User: The target is single-stranded DNA-binding protein, with this sequence: MKIQGRANHITDTNQEKFLKGGDFLGAGEFTVKVKEIQFNDNQNRYFTIVFENNEGKQFSHNQFVPPFEQDFQEKQYIELLTRLGIKLNLPDLTFDTDELVNKFGTIVLKNKFNEDQGKYFVRLSFVKVWNKGDEIVNKPEPKTDEMKRKEQLASGNNQPEQKQPLSNQDNPFANDPLGYNDSDLAF

The starting design is a 67-residue minibinder: SEEEAYRFIKALRKRVAEAKFALLDAMARLRLSEEEFDAGQDILQEMESIIKELDKILEELERRMRQ

Backbone model:
Amino acid sequence: MKIQGRANHITDTNQEKFLKGGDFLGAGEFTVKVKEIQFNDNQNRYFTIVFENNEGKQFSHNQFVPPFEQDFQEKQYIELLTRLGIKLNLPDLTFDTDELVNKFGTIVLKNKFNEDQGKYFVRLSFVKVWNKGDEIVNKPEPKTDEMKRKEQLASGNNQPEQKQPLSNQDNPFANDPLGYNDSDLAF
Amino acid sequence: SEEEAYRFIKALRKRVAEAKFALLDAMARLRLSEEEFDAGQDILQEMESIIKELDKILEELERRMRQ
């Protein structure tokens, strides 16, 4: 299919074709591999783990590194990495991040409601150990109708009868908590 | 023009990426409660989604301008 840059051709078949090999994982339980590790050159207080399932859908997790300000951060770090098969050096909890690439696990992603933004976000809840020969899990858990109604009420979506799918319910910036308004979204 | 749209979207992407990095830096430095840390993760996820969509738009515009 010839891909034209006309806006009216982006919303249907062409958009589906381009998004297939990079779509996000939603909530659910998925067997994944670590596809890559991304670094921020400006600082090294965190790194990003890109998980990918057997359909090419991805989930990115930002993992903060020692030293930790809080015990819950340390526990999360140890649990995640050891369940992915990393042996942490003691006492400083270090490892070579290249060791993560091609590690496998079954991630549990959950919808968690954010009261301030009036929407559900997908969160990495935990990782299950996955050993060679284990079942490959692919169990999506999409938002229920109750969850969608809760988002609609809490977001303050006041586009009452005029529905343009791209400008209304699919616009994650309608209630941007960073304080930006219509002028920032009018780009 | 397509070139003006490209420059605009590229500038917007840069601003969102800068905001994302500032938030990540703040989360790494501040003594946040678990609930505050989780809220920051939600905002980061939103920014990452925005950047990914902007990258798709930029890729399409680049393809058009090469023709």

What is the site like?

Expert: The target's strands present aromatic residues, including Tyr46, Phe59, Phe64 and Phe121, along with the basic Lys112 and Arg123. Its helices add Leu19, Phe72 and Leu185, and its loops add Arg45, Glu69 and Gln70. All structures and binding effects here are computed, not measured.

User: What does S33F do in the loop between the binder's helices?

Expert: It gives a poorer predicted binder. A small polar side chain becomes a large aromatic one, but neither version is placed reliably on the target, so contacts offer no explanation. The starting design remains the template, meaning the best so far, on which each change is made.

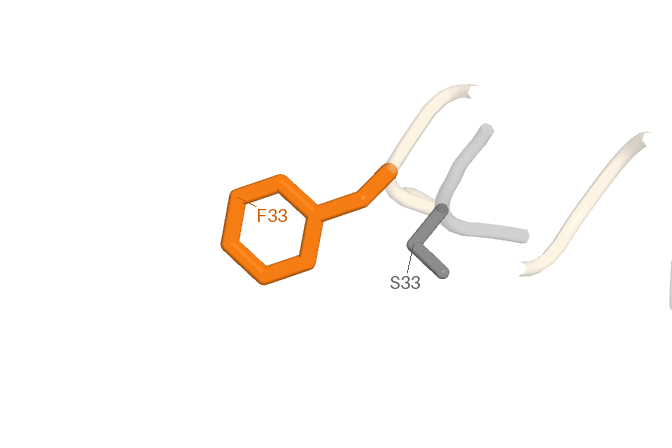
S33F is shown with the old side chain gray and the new one orange; target residues, otherwise blue, are too distant to draw. Only one of the repeated predictions is pictured each time, with dashes for its possible hydrogen bonds; the discussion ignores those that don't recur across predictions.

User: What about D42L, in the second helix?

Expert: It is expected to hurt. Leucine replaces a negative charge with a hydrophobic group, and the binder still has no dependable placement. The template keeps Asp42.

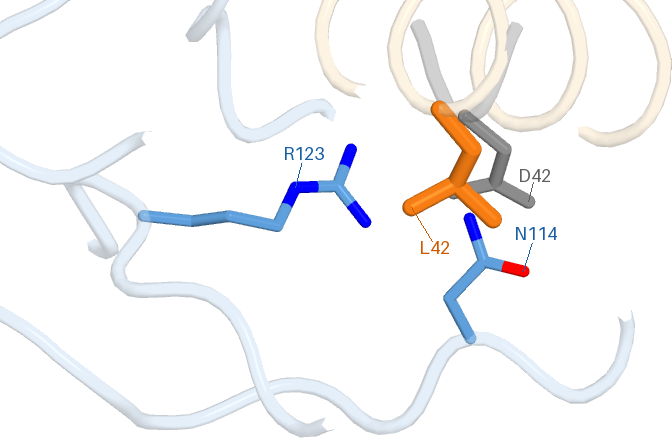
D42L is shown near target Asn114 and Arg123, with the old binder overlaid on the new pose.

User: Back in the loop, how does S33I fare?

Expert: Computed binding goes down, with no trustworthy contacts to interpret. Both hydrophobic replacements fare worse than serine, so this loop position may prefer something small or polar. Ser33 stays.

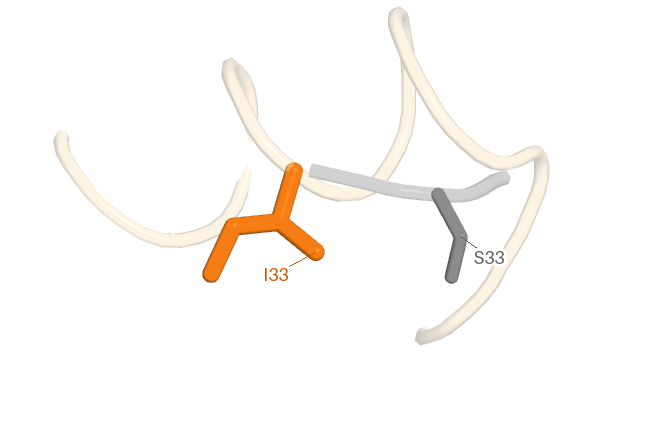
S33I is shown with the old binder overlaid on the new pose and no target residue in range.

User: And F8Y, in the first helix?

Expert: It is predicted to be neutral. Adding a hydroxyl to the ring leaves the binder's placement unresolved, and the template keeps Phe8.

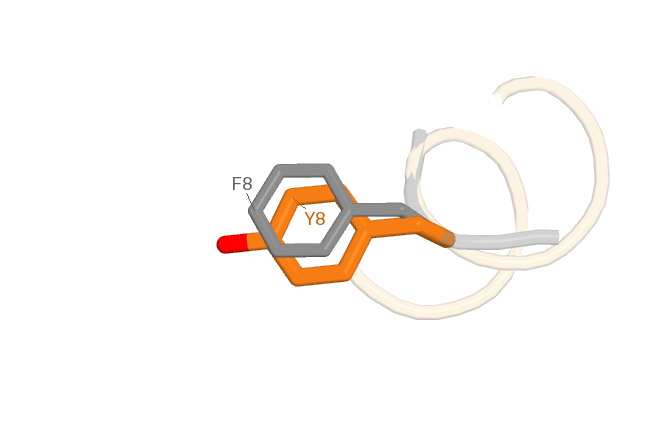
F8Y is shown with the old binder superposed on the new pose and no target residue nearby.

User: What happens with L12I+D25L+E46H?

Expert: This design is expected to be a weaker binder. It reshapes a hydrophobic side chain in the first helix and removes an acid from each helix. With no credible pose and the changes made together, none can be singled out, and none is kept.

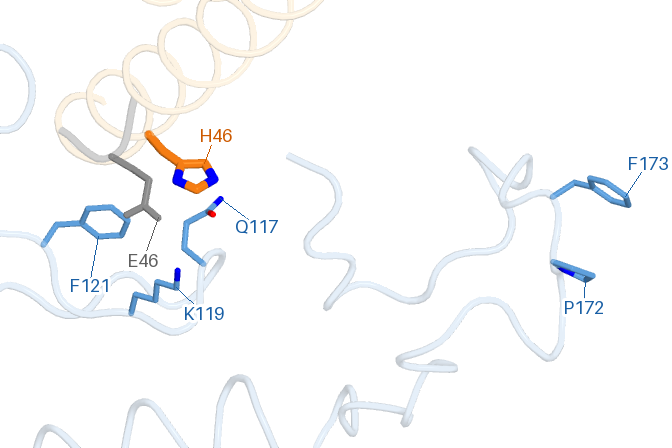
E46H is shown with target Gln117, Lys119, Phe121, Pro172 and Phe173.

User: What does L12E do?

Expert: It gives a better predicted binder and becomes the template. The binder now takes a definite position on the target, yet its new Glu12 makes no persistent contact there. The benefit may be indirect: a charge in place of leucine could alter how the first helix sits, or which face turns toward the solvent.

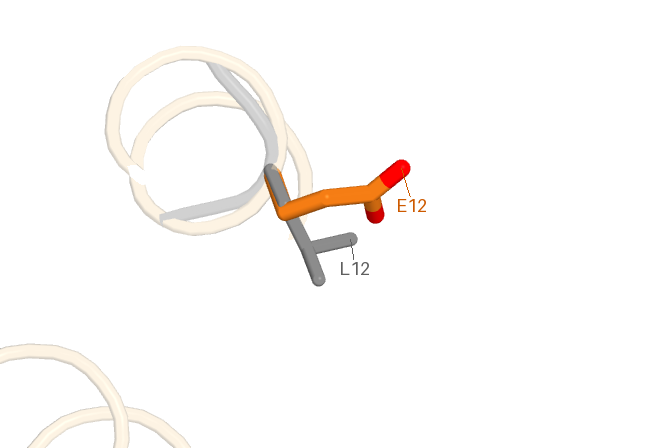
L12E is shown with the old binder overlaid on the new pose and no target residue close enough to draw.

User: How about R31L, in the loop?

Expert: Computed binding goes down sharply. In the template, binder Arg31 forms a salt bridge with target Glu69, and it hydrogen bonds to and rests against target Gln70. Leucine can supply neither polar interaction, which may be why the pose becomes uncertain. Arg31 stays.

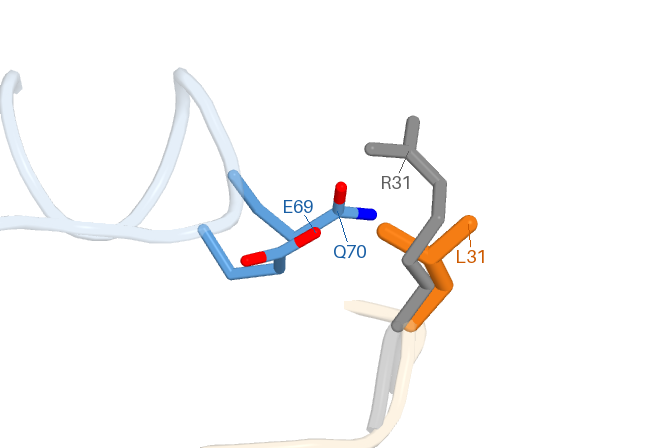
R31L is shown beside target Glu69 and Gln70, with the variant overlaid on the earlier pose.

User: And I43R, in the second helix?

Expert: It is predicted to be deleterious on this template. Binder Ile43 only grazes target Gln117, and with arginine the design has no reliable placement. So slight a contact does little to explain the loss. The change is not kept.

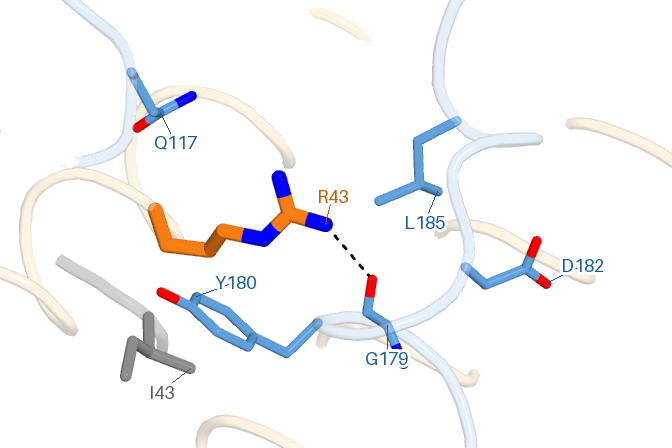
I43R is shown with target Gln117, Tyr180, Asp182 and Leu185.

User: What comes of R13K+F37H+D42N?

Expert: It is a far poorer predicted binder, so the template stands. Binder Arg13 has no lasting target contact, but Phe37 nestles against target Phe64, Phe72 and Gln73. Binder Asp42 forms a salt bridge with target Arg123, hydrogen bonds to Asn114 and lies against Phe121. The variant loses its defined pose. A more polar ring at 37 and a missing charge at 42 are plausible causes, though this design cannot separate the changes.

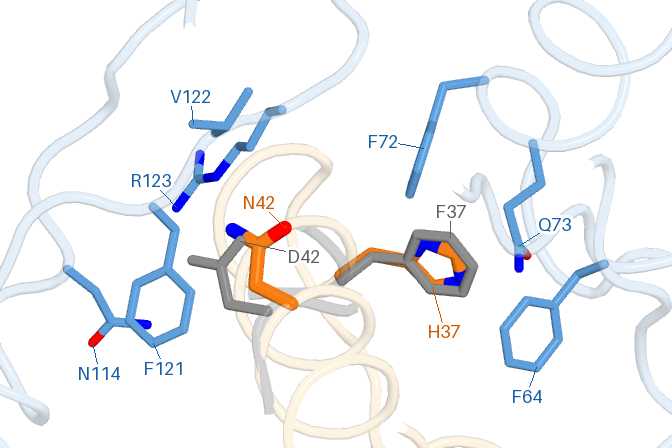
F37H and D42N are overlaid on the earlier pose, near target Phe64, Phe72, Gln73, Asn114, Phe121 and Arg123.

User: What about Q45Y, in the second helix?

Expert: It is expected to help, and it joins the template. Binder Gln45 only brushes target Phe59 and Val122, whereas Tyr45 lies against target Phe59, Arg123 and Leu124 and hydrogen bonds to His61. Tyrosine seems to suit this patch by offering both a broad ring and a polar tip.

The pose also shifts. Binder Asp42 gains a salt bridge with target Lys112, and the backbone of binder Ala28 hydrogen bonds to target Arg45. Losses include the hydrogen bond from Asp42 to target Asn114 and the salt bridge from binder Glu46 to target Lys119.

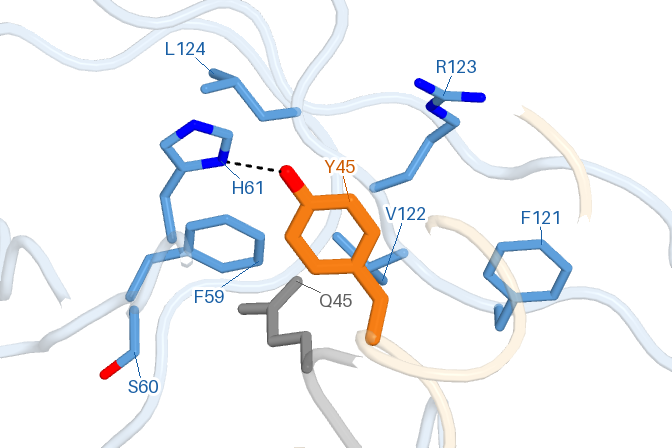
Q45Y is shown among target Phe59, His61, Val122, Arg123 and Leu124.

User: How does L24F+R31N fare?

Expert: It is expected to be a much weaker binder and is dropped. Leu24, in the binder's first helix, fits against target Tyr46, Asn62 and Phe64, while binder Arg31 hydrogen bonds to target Gln70 and the Glu69 backbone. After the changes, no clear pose remains. Phenylalanine may be too bulky, or asparagine too short, but neither is tested alone.

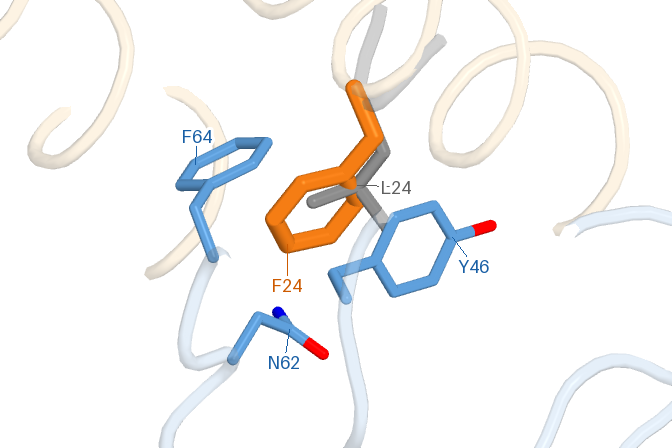
L24F is overlaid on the earlier pose beside target Tyr46, Asn62 and Phe64.

User: And D25P+I43R?

Expert: Computed binding goes up, and both changes enter the template. Binder Asp25 scarcely reaches target Gln43, while Pro25 rests on target Arg45. Binder Ile43 has no stable contact by now, while Arg43 lies against target Leu185, perhaps through its long aliphatic stem. As the pose shifts, binder Leu23 meets target Phe173, and the backbone bond from binder Ala28 to target Arg45 is lost. Since I43R alone hurts on the earlier template, its effect appears to depend on context.

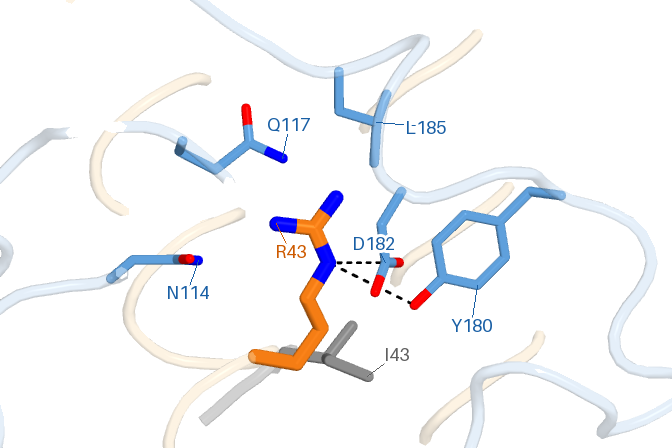
I43R is shown with target Asn114, Gln117, Tyr180, Asp182 and Leu185.

User: What does the reversal P25D do?

Expert: Computed binding is essentially unchanged, so the template keeps Pro25. Asp25 gives up the contact with target Arg45 and finds no steady partner. In the shifted pose, binder Ala28 regains its backbone bond to that arginine, and binder Phe21 leaves target Asn40. Proline looks dispensable, which points to Arg43 as the source of the previous gain.

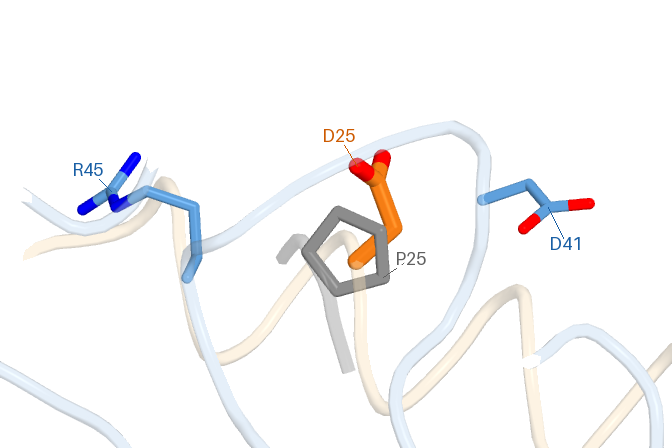
P25D is shown near target Asp41 and Arg45.

User: What about Q41E, in the second helix?

Expert: It is predicted to be neutral and is not kept. Binder Gln41 lightly touches target His61, Asn62, Phe64 and Arg123, while Glu41 forms a salt bridge with Arg123. The pose moves, bringing binder Leu32 to target Phe173 and binder Glu53 to target Lys119, and parting binder Lys56 from target Phe24. The new charge pairing may only repay the cost of shedding water.

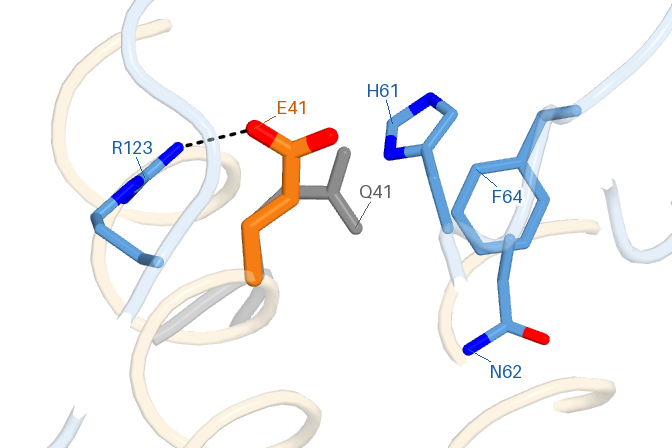
Q41E is shown with target His61, Asn62, Phe64 and Arg123.

User: How does P25D+S49N+K52N do?

Expert: It is expected to be a stronger binder and becomes the template. In the second helix, Ser49 has no regular partner, but Asn49 sits against target Phe121 and Val122 and hydrogen bonds to the Val122 backbone. Binder Asn52 touches target Phe24, as Lys52 does, and binder Asp25 now hydrogen bonds to target Tyr46. The shifted pose restores the Ala28 backbone bond, brings binder Asp55 onto target Leu19 and takes binder Lys56 off target Phe24.

An amide is well suited to bonding with a strand's backbone, so Asn49 is a plausible contributor. P25D alone is neutral, but neither asparagine is tested separately.

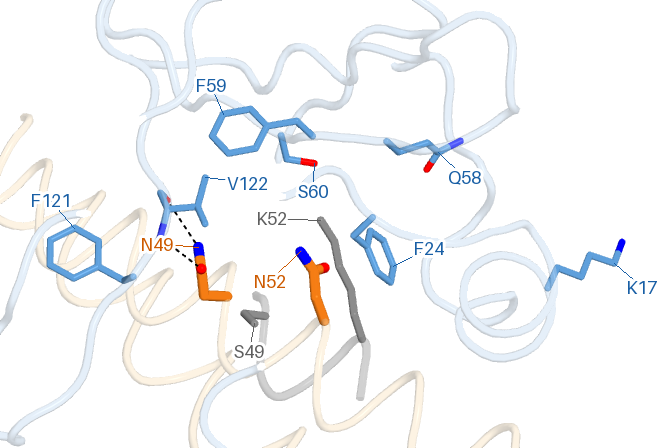
S49N and K52N are shown with target Phe24, Phe59, Phe121 and Val122.

User: And I50F, also in the second helix?

Expert: It is neither a better nor a poorer predicted binder, so Ile50 stays. Neither side chain holds a contact with the target. The pose shifts, separating binder Ala28's backbone from target Arg45 and binder Ile57 from target Leu185, at no evident cost.

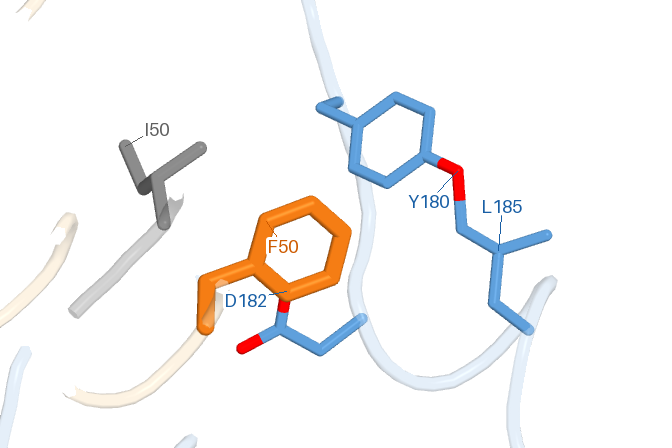
I50F is shown near target Tyr180, Asp182 and Leu185.

User: Which design is best overall?

Expert: It is the one carrying L12E+I43R+Q45Y+S49N+K52N, with position 25 back at its original aspartate. It is a far better predicted binder than the start, and its interface is modelled with confidence.

Its sequence is: SEEEAYRFIKAERKRVAEAKFALLDAMARLRLSEEEFDAGQDRLYEMENIINELDKILEELERRMRQ

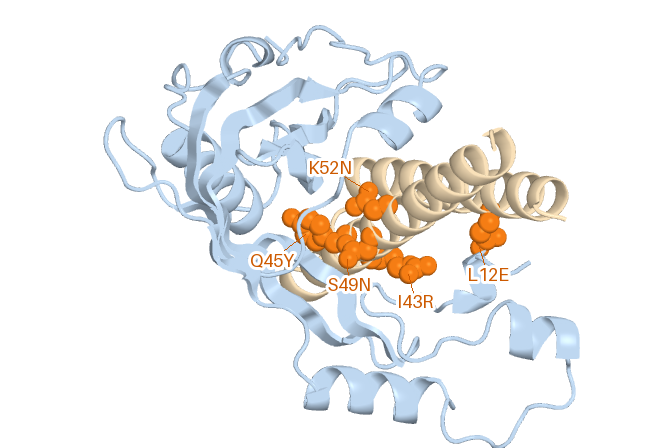
The final complex is shown with the target pale blue, the binder pale orange and the side chains that differ from the start as orange spheres.

User: What does this target want from a binder?

Expert: The predictions favor hydrophobic side chains around target Phe64, supplied by binder Leu24, Met27, Ala28, Phe37 and Leu44. Along the target's strands, they favor tyrosine at binder position 45, covering target Phe59 and Leu124 while bonding to His61, and probably an amide at 49 that reaches the target's Val122 backbone.

They also favor matched charges, with binder Asp38 and Asp42 facing target Lys112 and Arg123, and binder Arg31 facing target Glu69. Glutamate at 12 is predicted to help, as is arginine at 43 on the template carrying Tyr45, though neither has a steady contact in the final model.

The predictions argue against hydrophobic replacements at binder positions 31, 33 and 42. Changes to Leu24 and Phe37 look risky too, although that evidence comes only from combined changes. An added salt bridge at 41, or a larger side chain at 8 or 50, brings no computed gain.